# Mutations in a nanobody modelled against a cartilaginous fish C-C chemokine

The surface covered by the nanobody ran along the N-terminal loop of a C-C motif chemokine from Chondrichthyes, through its adjacent cysteines, and onto a second loop and the nearby β-strands. It offered exposed backbone, hydrophobic side chains and charges of both signs. The structures and binding effects described here were computed, not measured, and are at best plausible estimates.

Target sequence: MSALRKLVVTLLFSMLMLNMLDDSAFALDCCLRYSNKRLPFRLISGYVQQQSNEICDIDAIVFYTVGDQAICANPDSRWVKVALKLMSKKLEEMSLD

Starting nanobody sequence: EVQLVESGGGLVQPGGSLRLSCAASGVTFSDNIMGWFRQAPGKGREFVATHLEIGGRDRTNYADSVKGRFTISRDNAGNSVYLQMNSLRAEDTAVYYCLFAEADYEYGYLFASYWGQGTQVTVSS

Computed backbone of the complex, before any changes:
Amino acid sequence: MSALRKLVVTLLFSMLMLNMLDDSAFALDCCLRYSNKRLPFRLISGYVQQQSNEICDIDAIVFYTVGDQAICANPDSRWVKVALKLMSKKLEEMSLD
Amino acid sequence: EVQLVESGGGLVQPGGSLRLSCAASGVTFSDNIMGWFRQAPGKGREFVATHLEIGGRDRTNYADSVKGRFTISRDNAGNSVYLQMNSLRAEDTAVYYCLFAEADYEYGYLFASYWGQGTQVTVSS
Repeated sequence: MSALRKLVVTLLFSMLMLNMLDDSAFALDCCLRYSNKRLPFRLISGYVQQQSNEICDIDAIVFYTVGDQAICANPDSRWVKVALKLMSKKLEEMSLD
Repeated sequence: EVQLVESGGGLVQPGGSLRLSCAASGVTFSDNIMGWFRQAPGKGREFVATHLEIGGRDRTNYADSVKGRFTISRDNAGNSVYLQMNSLRAEDTAVYYCLFAEADYEYGYLFASYWGQGTQVTVSS
């Protein structure tokens, strides 16, 4: 049995599992409201931008902490804008050769 | 542990009405969403209506296809949500699923969501 056949079977099985998981209603991974906590930049491991939808009907920045916590932030607040600028600058520095 | 109990489905003629109920038990209250999705045969689940309770204030959202015909309401004492469905049409035929989801108190992110087993609504002449 070739490695290619094993790879194809594994990929097909994974795709089937993903389809079975997402065939129903959307899994709710979104911000319902903004946290009143400000997050120190050193604790931010990443972020995702949320656009409002029928379930979570606000725009938000979802900050992920180094401890795998998701924290909902107001995109219009000054500390969030500063944090996003600092993250963009950090990524630019990492790409310099 | 959260449990959702749905009721009120049935067979109804076009233009008729039904009232769906969903009771949630086993929850400690926080900011939350209750609502209804539906699934017709061979389709994915689609949004119908939600009621959001955030900081003692509420909001409702409706799918365009049900606006003016369906009304969501809520009994916060019993953690129950209701869907009044008026002017029913054949295209409203589906299994209707109750949703309950809640946010973490401090972070605002949804940390848990729960679905009922569904109740059948059939609109046929």

Residues were numbered sequentially along each chain, without an antibody numbering scheme. In the starting model, the binder's CDR3 loop lay along target residues Leu28 to Lys37 and reached the strand bearing Cys72. CDR1, CDR2 and part of the framework met target Leu32, Arg33, Glu54, Ile55 and Asp57. All mutations were in the binder, and each design was built from, and compared with, the best design so far.

1. Y109F removed the hydroxyl from a CDR3 tyrosine that lay against target Asp29, Cys30, Cys31, Val62, Ala70 and Cys72 and hydrogen-bonded to the Asp29 backbone. Predicted affinity increased, making this the best design so far. Phenylalanine lost the hydrogen bond but kept the same neighbours. A partly buried hydroxyl must repay the cost of leaving water, and in this largely nonpolar site it probably did not.

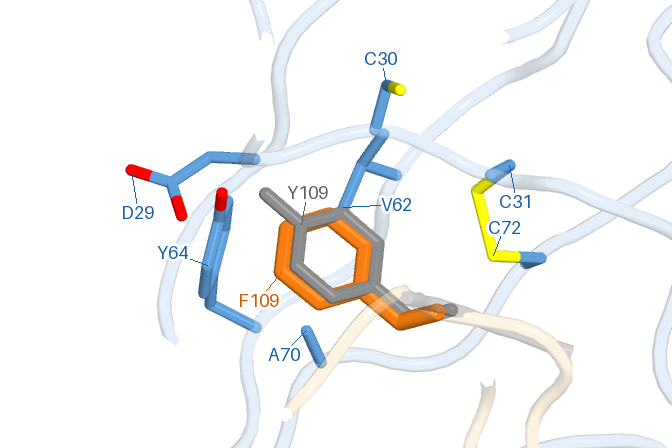
Y109F beside target Asp29, Cys30, Cys31, Val62, Tyr64, Ala70 and Cys72, with the old side chain gray, the new one orange and target residues blue, as in the other close-ups. Dashes in these pictures mark polar contacts in a single prediction; the text goes by what most predictions agree on, which may be fewer bonds.

2. N32D + R59F + D104Q altered all three CDRs. Binder Arg59 had formed a salt bridge with target Asp57, while Asn32 and Asp104 only grazed target Leu32 and Arg33, respectively. Predicted affinity decreased sharply, and the nanobody could no longer be placed reliably. Losing the salt bridge was a plausible cause, although the three mutations were not separated.

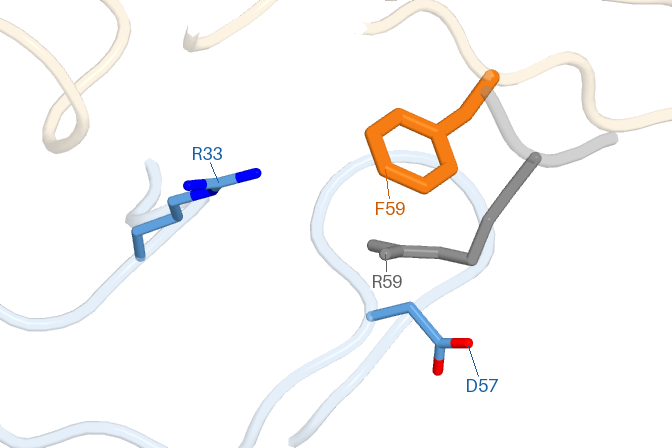
R59F with target Arg33 and Asp57.

3. D31S + Y107W replaced a CDR1 aspartate paired with target Arg33 and enlarged a CDR3 tyrosine. Tyr107 had rested against target Lys37, Gln69 and Ile71, hydrogen-bonding to Gln69 and, through its backbone, to Cys72. The result was a large decrease in predicted affinity, with no dependable binding arrangement. The bulky indole may have fitted poorly beside the strand, but the lost charge pair could also have contributed.

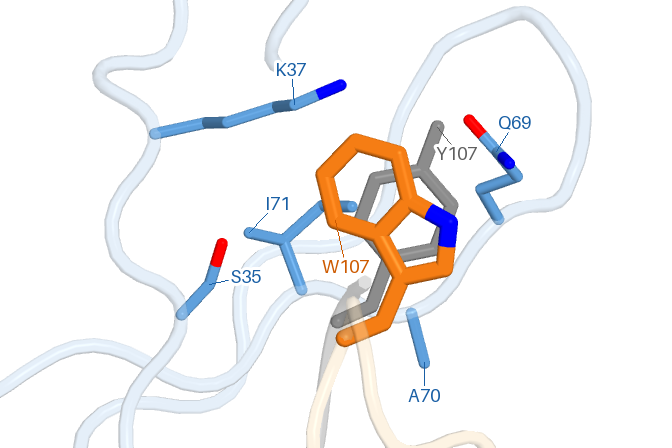
Y107W with target Ser35, Lys37, Gln69, Ala70 and Ile71.

4. I54R + Y105L changed a CDR2 isoleucine lying against target Leu32 and Arg33, and a CDR3 tyrosine with a backbone hydrogen bond to Arg33. Predicted affinity decreased. Arg54 gained a salt bridge with target Asp57 and a hydrogen bond to the Leu32 backbone, while Leu105 hardly reached Arg33. The new, solvent-competed polar bonds apparently did not make up for the contacts surrendered.

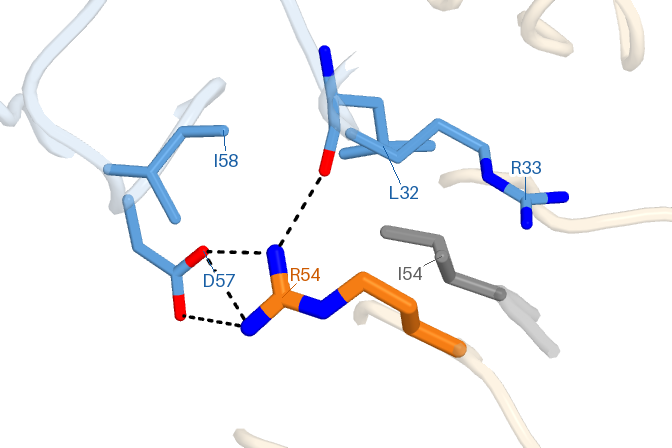
I54R with target Leu32, Arg33, Asp57 and Ile58.

5. Y107D put a short acidic side chain in place of the ring that met target Lys37, Gln69 and Ile71. On its own, it decreased predicted affinity greatly and left the position of the nanobody uncertain. The nearby target lysine might have seemed an inviting partner, but a carboxylate held close to hydrophobic Ile71 and the strand backbone was probably costly to strip of water.

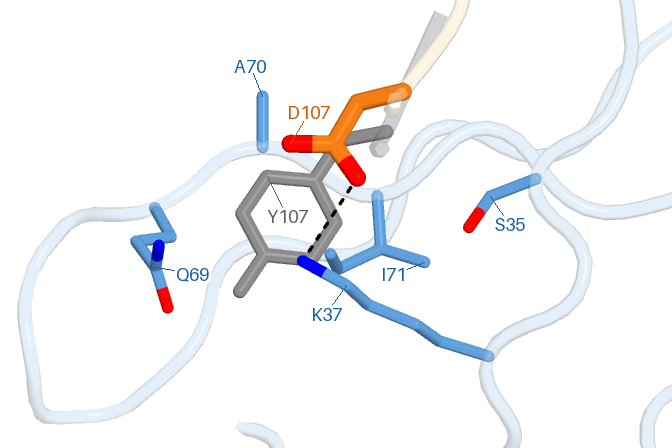
Y107D with target Ser35, Lys37, Gln69, Ala70 and Ile71.

6. D31S + G108S removed the aspartate paired with target Arg33 and added a side chain to a CDR3 glycine whose backbone bonded to that of target Leu32. A steep decrease in predicted affinity followed. Ser108 kept the backbone bond, but Ser31 made no lasting contact. Binder Ile33 also lost target Leu32 and Ile55, and binder Ile54 lost Leu32. Even a small side chain at 108 may have shifted the loops, though its effect was not isolated from D31S.

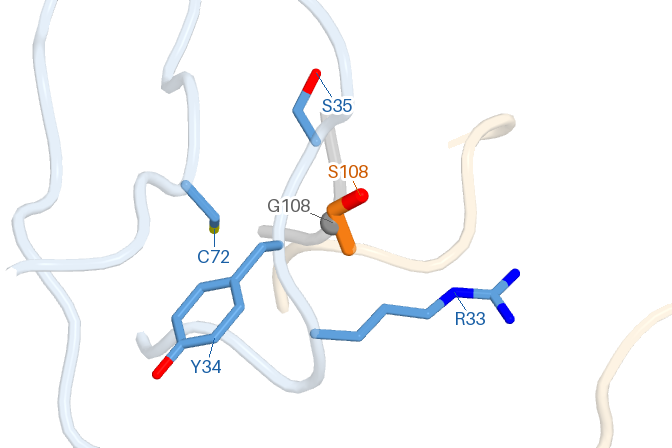
G108S with target Arg33, Tyr34, Ser35 and Cys72.

7. Y107S + L110V shortened two CDR3 side chains. Tyr107 had contacted target Lys37, Gln69 and Ile71, and Leu110 had lain against target Leu28, Leu32 and Cys56. Predicted affinity increased, and this became the best design so far. Ser107 still touched Ile71, Val110 met Leu28, Cys30 and Leu32, and their backbone bonds to Cys72 and Cys30, respectively, survived. Binder Phe47 gained target Ile55, while binder Leu52 lost Leu32. Smaller side chains perhaps let the loop settle more comfortably; neither mutation could be credited alone, but the ring at 107 was evidently dispensable.

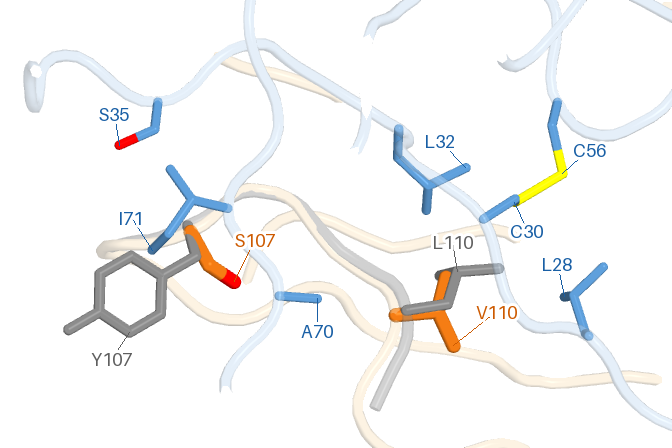
Y107S + L110V with target Leu28, Cys30, Leu32, Ser35, Cys56, Ala70 and Ile71.

8. A103V enlarged a CDR3 alanine that touched target Leu32. Predicted affinity was essentially unchanged, and the mutation was not kept. Despite its size, valine only brushed Leu32. Elsewhere, binder Leu52 regained Leu32 and Gly108 bonded to the target Arg33 backbone, but binder Ile33 and Ile54 lost hydrophobic contacts and Glu106 lost its salt bridge with target Lys37. These changes seemed to cancel.

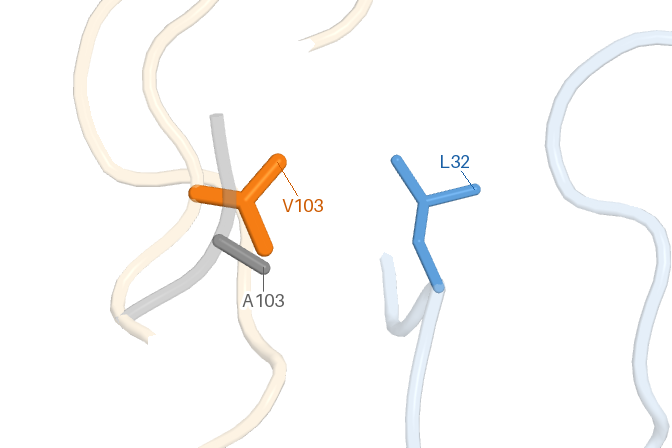
A103V with target Leu32.

9. N32L + Y105D changed binder Asn32 and Tyr105, which in this model made only glancing contact with target Leu32 and Arg33, respectively. The pair decreased predicted affinity. The new leucine found no steady partner, and Asp105 formed no salt bridge with Arg33. Binder Ile54 lost its contact with Arg33, and Asn61 its hydrogen bond to target Asp57, suggesting that peripheral mutations had disturbed their neighbours.

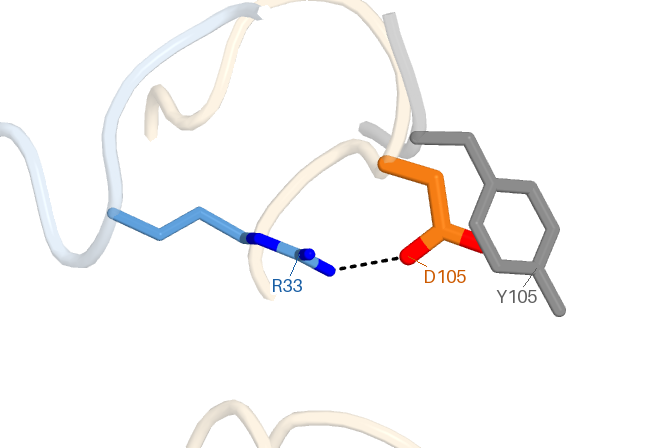
Y105D with target Arg33.

10. T50L + S107D + S113P replaced a CDR2 threonine hydrogen-bonded to the target Glu54 backbone, the serine beside target Ile71 and Cys72, and a CDR3 serine at the edge of target Leu28. Predicted affinity decreased drastically, and no trustworthy complex emerged. Aspartate at 107 had already fared badly alone, but leucine's inability to form a side-chain hydrogen bond and proline's constraint on the backbone offered further explanations.

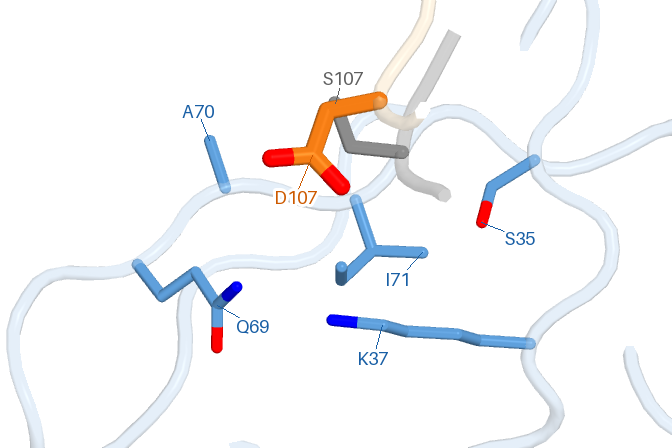
S107D with target Ser35, Lys37, Gln69, Ala70 and Ile71.

11. F29Y added a hydroxyl to a CDR1 phenylalanine that had no persistent contact with the target. Predicted affinity held steady, and the mutation was set aside. Tyrosine likewise stayed out of the interface, as seemed reasonable for a conservative change at this distance.

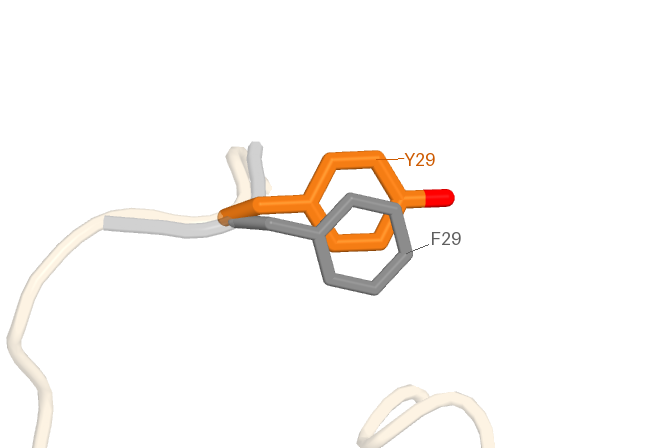
F29Y, with no target residue close enough to be drawn.

12. I33A + S107D + S113V trimmed the CDR1 isoleucine lying against target Leu32 and Ile55, and replaced the serines beside target Ile71 and Leu28. There was a large decrease in predicted affinity. Val113 now rested against Leu28, and Asp107 met target Ala70 and Ile71 while keeping the Cys72 backbone bond. Ala33, however, scarcely reached its partners, and binder Phe47 and Asn61 lost target Ile55 and Glu54, respectively. Weaker hydrophobic packing and the charge at 107 could both have been responsible.

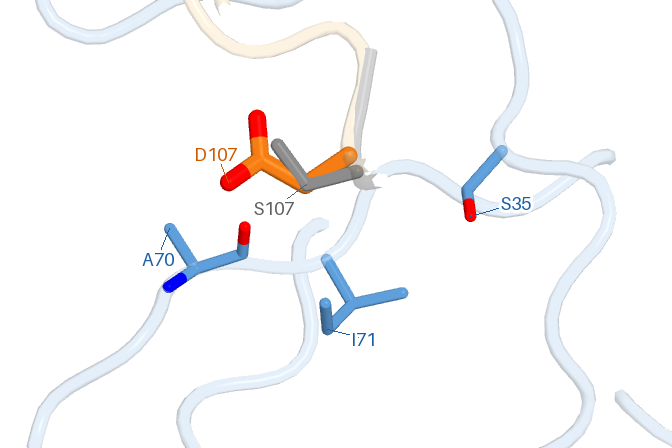
S107D with target Ser35, Ala70 and Ile71.

13. S30D + I33L + A103V changed a CDR1 serine with no stable target contact, the isoleucine touching target Leu32 and Ile55, and the alanine touching Leu32. Together they increased predicted affinity and were carried forward as the best design so far. Asp30 stayed clear of the target, Leu33 retained only Leu32, and Val103 skimmed it. Binder Leu52 regained Leu32, Arg59 bonded to its backbone, and Tyr105 gained a hydrogen bond to target Arg33. Meanwhile, binder Asp31 lost its salt bridge with Arg33, Ile54 lost Leu32, and Asn61 no longer lay against target Glu54. The benefit may have come from repacking around Leu32 and Arg33. Since A103V alone had been neutral, the CDR1 mutations probably contributed.

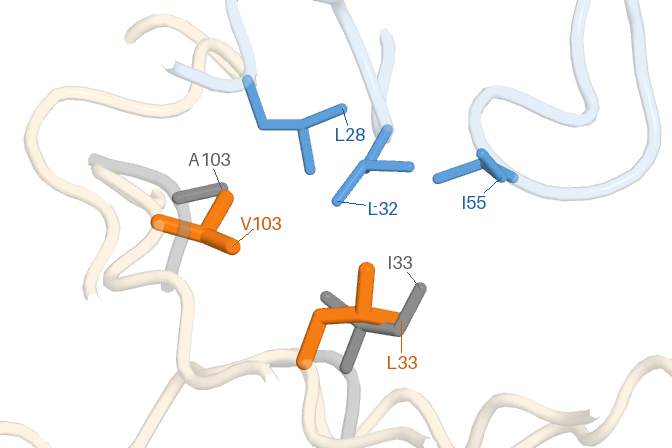
I33L + A103V with target Leu28, Leu32 and Ile55.

14. L52V + E106D shortened a CDR2 leucine touching target Leu32 and a CDR3 glutamate with a backbone hydrogen bond to target Ser35. No appreciable change in predicted affinity resulted, so neither was retained. Asp106 preserved the bond, and although Val52 withdrew from Leu32, binder Ile54 took up contact there. Val110 gained target Cys30, while Trp115 lost target Ala25. Neighbouring side chains appeared able to share the task of covering Leu32.

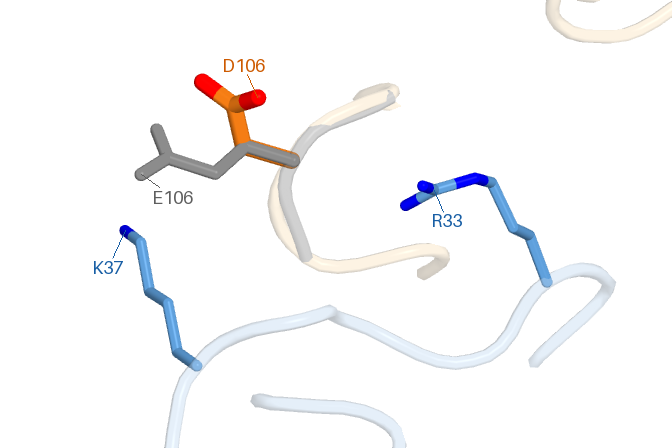
E106D with target Arg33 and Lys37.

15. S107T added a methyl group to the serine that touched target Ile71 and bonded to the Cys72 backbone. Predicted affinity remained about the same, and serine was kept. Threonine maintained both interactions and reached target Gln69, while binder Trp115 gained contact with target Phe26. Either small, neutral side chain seemed adequate here.

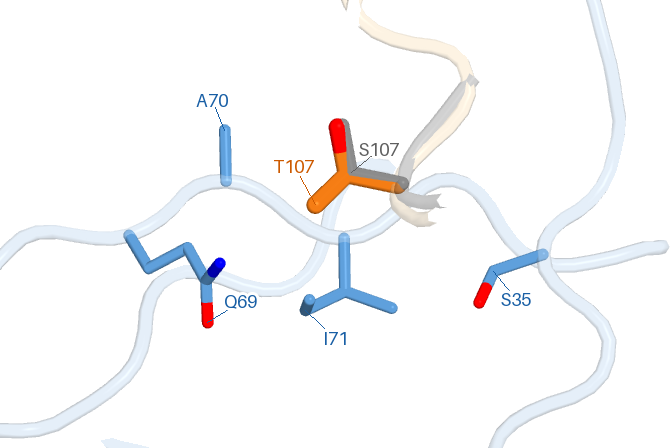
S107T with target Ser35, Gln69, Ala70 and Ile71.

16. L33H + Y105R replaced the leucine against target Leu32 and the tyrosine that now lay along target Arg33 and hydrogen-bonded to it. Predicted affinity decreased markedly. His33 contacted Leu32 and Ile55, but Arg105 brought a positive charge close to Arg33. Binder Asp31 recovered its salt bridge and Val103 met Leu32, while Phe47 lost target Ile55. Charge repulsion and a polar imidazole on a hydrophobic patch were both likely liabilities.

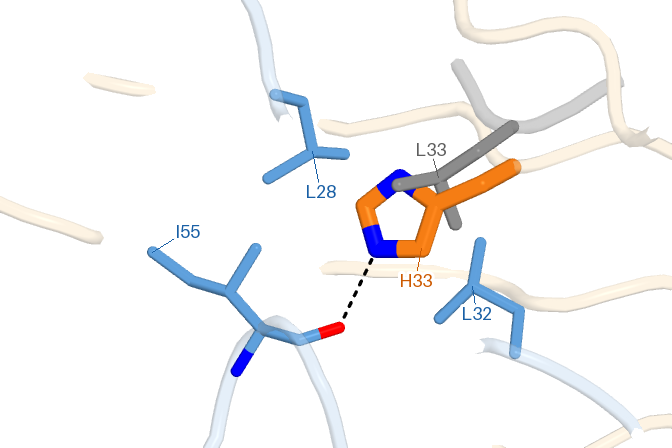
L33H with target Leu28, Leu32 and Ile55.

17. Y105L + S107D changed the tyrosine bonded to target Arg33 and the serine beside target Ile71. This combination decreased predicted affinity severely. Leu105 still lay against Arg33 and kept the backbone hydrogen bond, but lost the other bond that tyrosine had made. Asp107 held its contacts and even formed a salt bridge with target Lys37, and binder Arg45 reached target Phe26. However, Gly108 lost its backbone bond to Arg33, Arg59 lay less closely against target Asp57, and Trp115 left target Ala25. The new charge pair apparently could not offset the loosened interface and the probable desolvation cost.

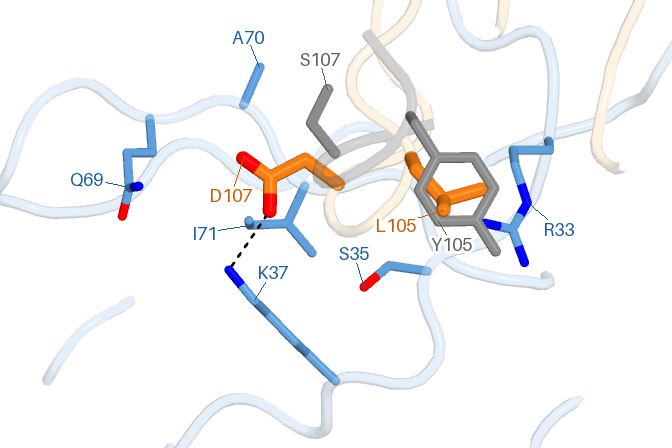
Y105L + S107D with target Arg33, Ser35, Lys37, Gln69, Ala70 and Ile71.

18. G108K placed a long, charged side chain on the glycine whose backbone bonded to those of target Leu32 and Arg33. Predicted affinity decreased steeply, with no credible placement of the nanobody. Together with the earlier serine variant, this suggested that the close backbone approach left little room for a side chain, or required a conformation most accessible to glycine.

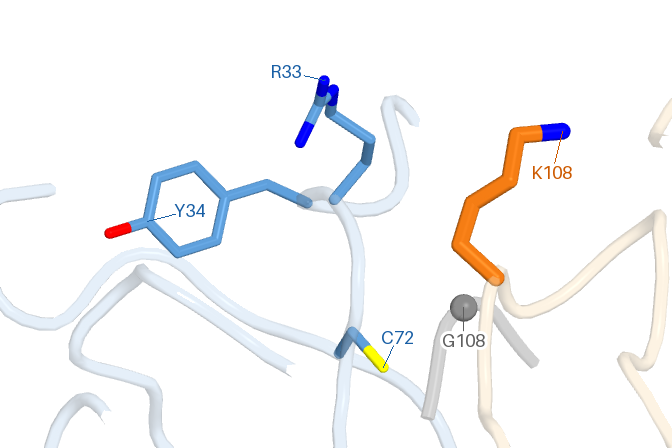
G108K with target Arg33, Tyr34 and Cys72.

Design 13 was the best overall. It carried S30D + I33L + A103V + Y107S + Y109F + L110V, had a confidently modelled interface, and showed a large increase in predicted affinity over the starting nanobody.

Final nanobody sequence: EVQLVESGGGLVQPGGSLRLSCAASGVTFDDNLMGWFRQAPGKGREFVATHLEIGGRDRTNYADSVKGRFTISRDNAGNSVYLQMNSLRAEDTAVYYCLFAEVDYESGFVFASYWGQGTQVTVSS

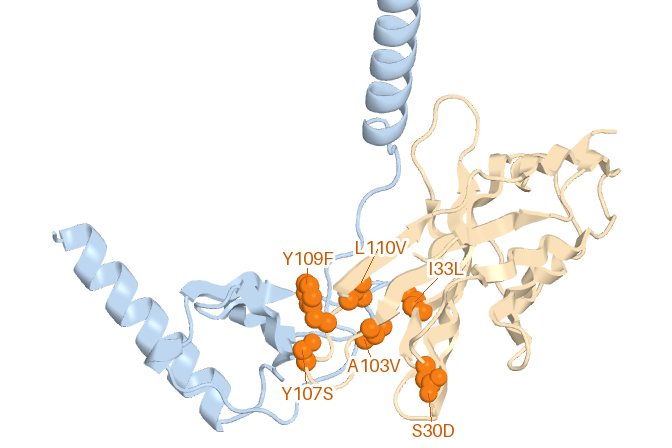
The whole final complex, with the target pale blue, the binder pale orange and the side chains that differ from the start as orange spheres.

The predictions favored a binder whose CDR3 residues 105 to 110 ran closely along the target, hydrogen-bonding to Cys30, Leu32, Arg33, Ser35 and Cys72 largely through backbone. Within this stretch they favored tyrosine at 105 beside target Arg33, a small neutral residue at 107, glycine at 108, phenylalanine at 109 against the target cysteines, Val62 and Ala70, and a compact aliphatic residue at 110. Around it, the preferred model covered target Leu32 with aliphatic side chains such as binder Leu33, set framework Phe37 and Phe47 against target Ile55, and engaged target Asp57 with Arg59 and Asn61.

The clearest things to avoid, according to the predictions, were aspartate at 107 and a side chain at 108, lysine in particular. Replacing Tyr105 or Arg59, or making binder position 33 small or polar, also accompanied decreases in predicted affinity, though only in combination with other mutations. New salt bridges were no assurance of improvement: the models favored close backbone pairing and well-fitted nonpolar side chains over added charge.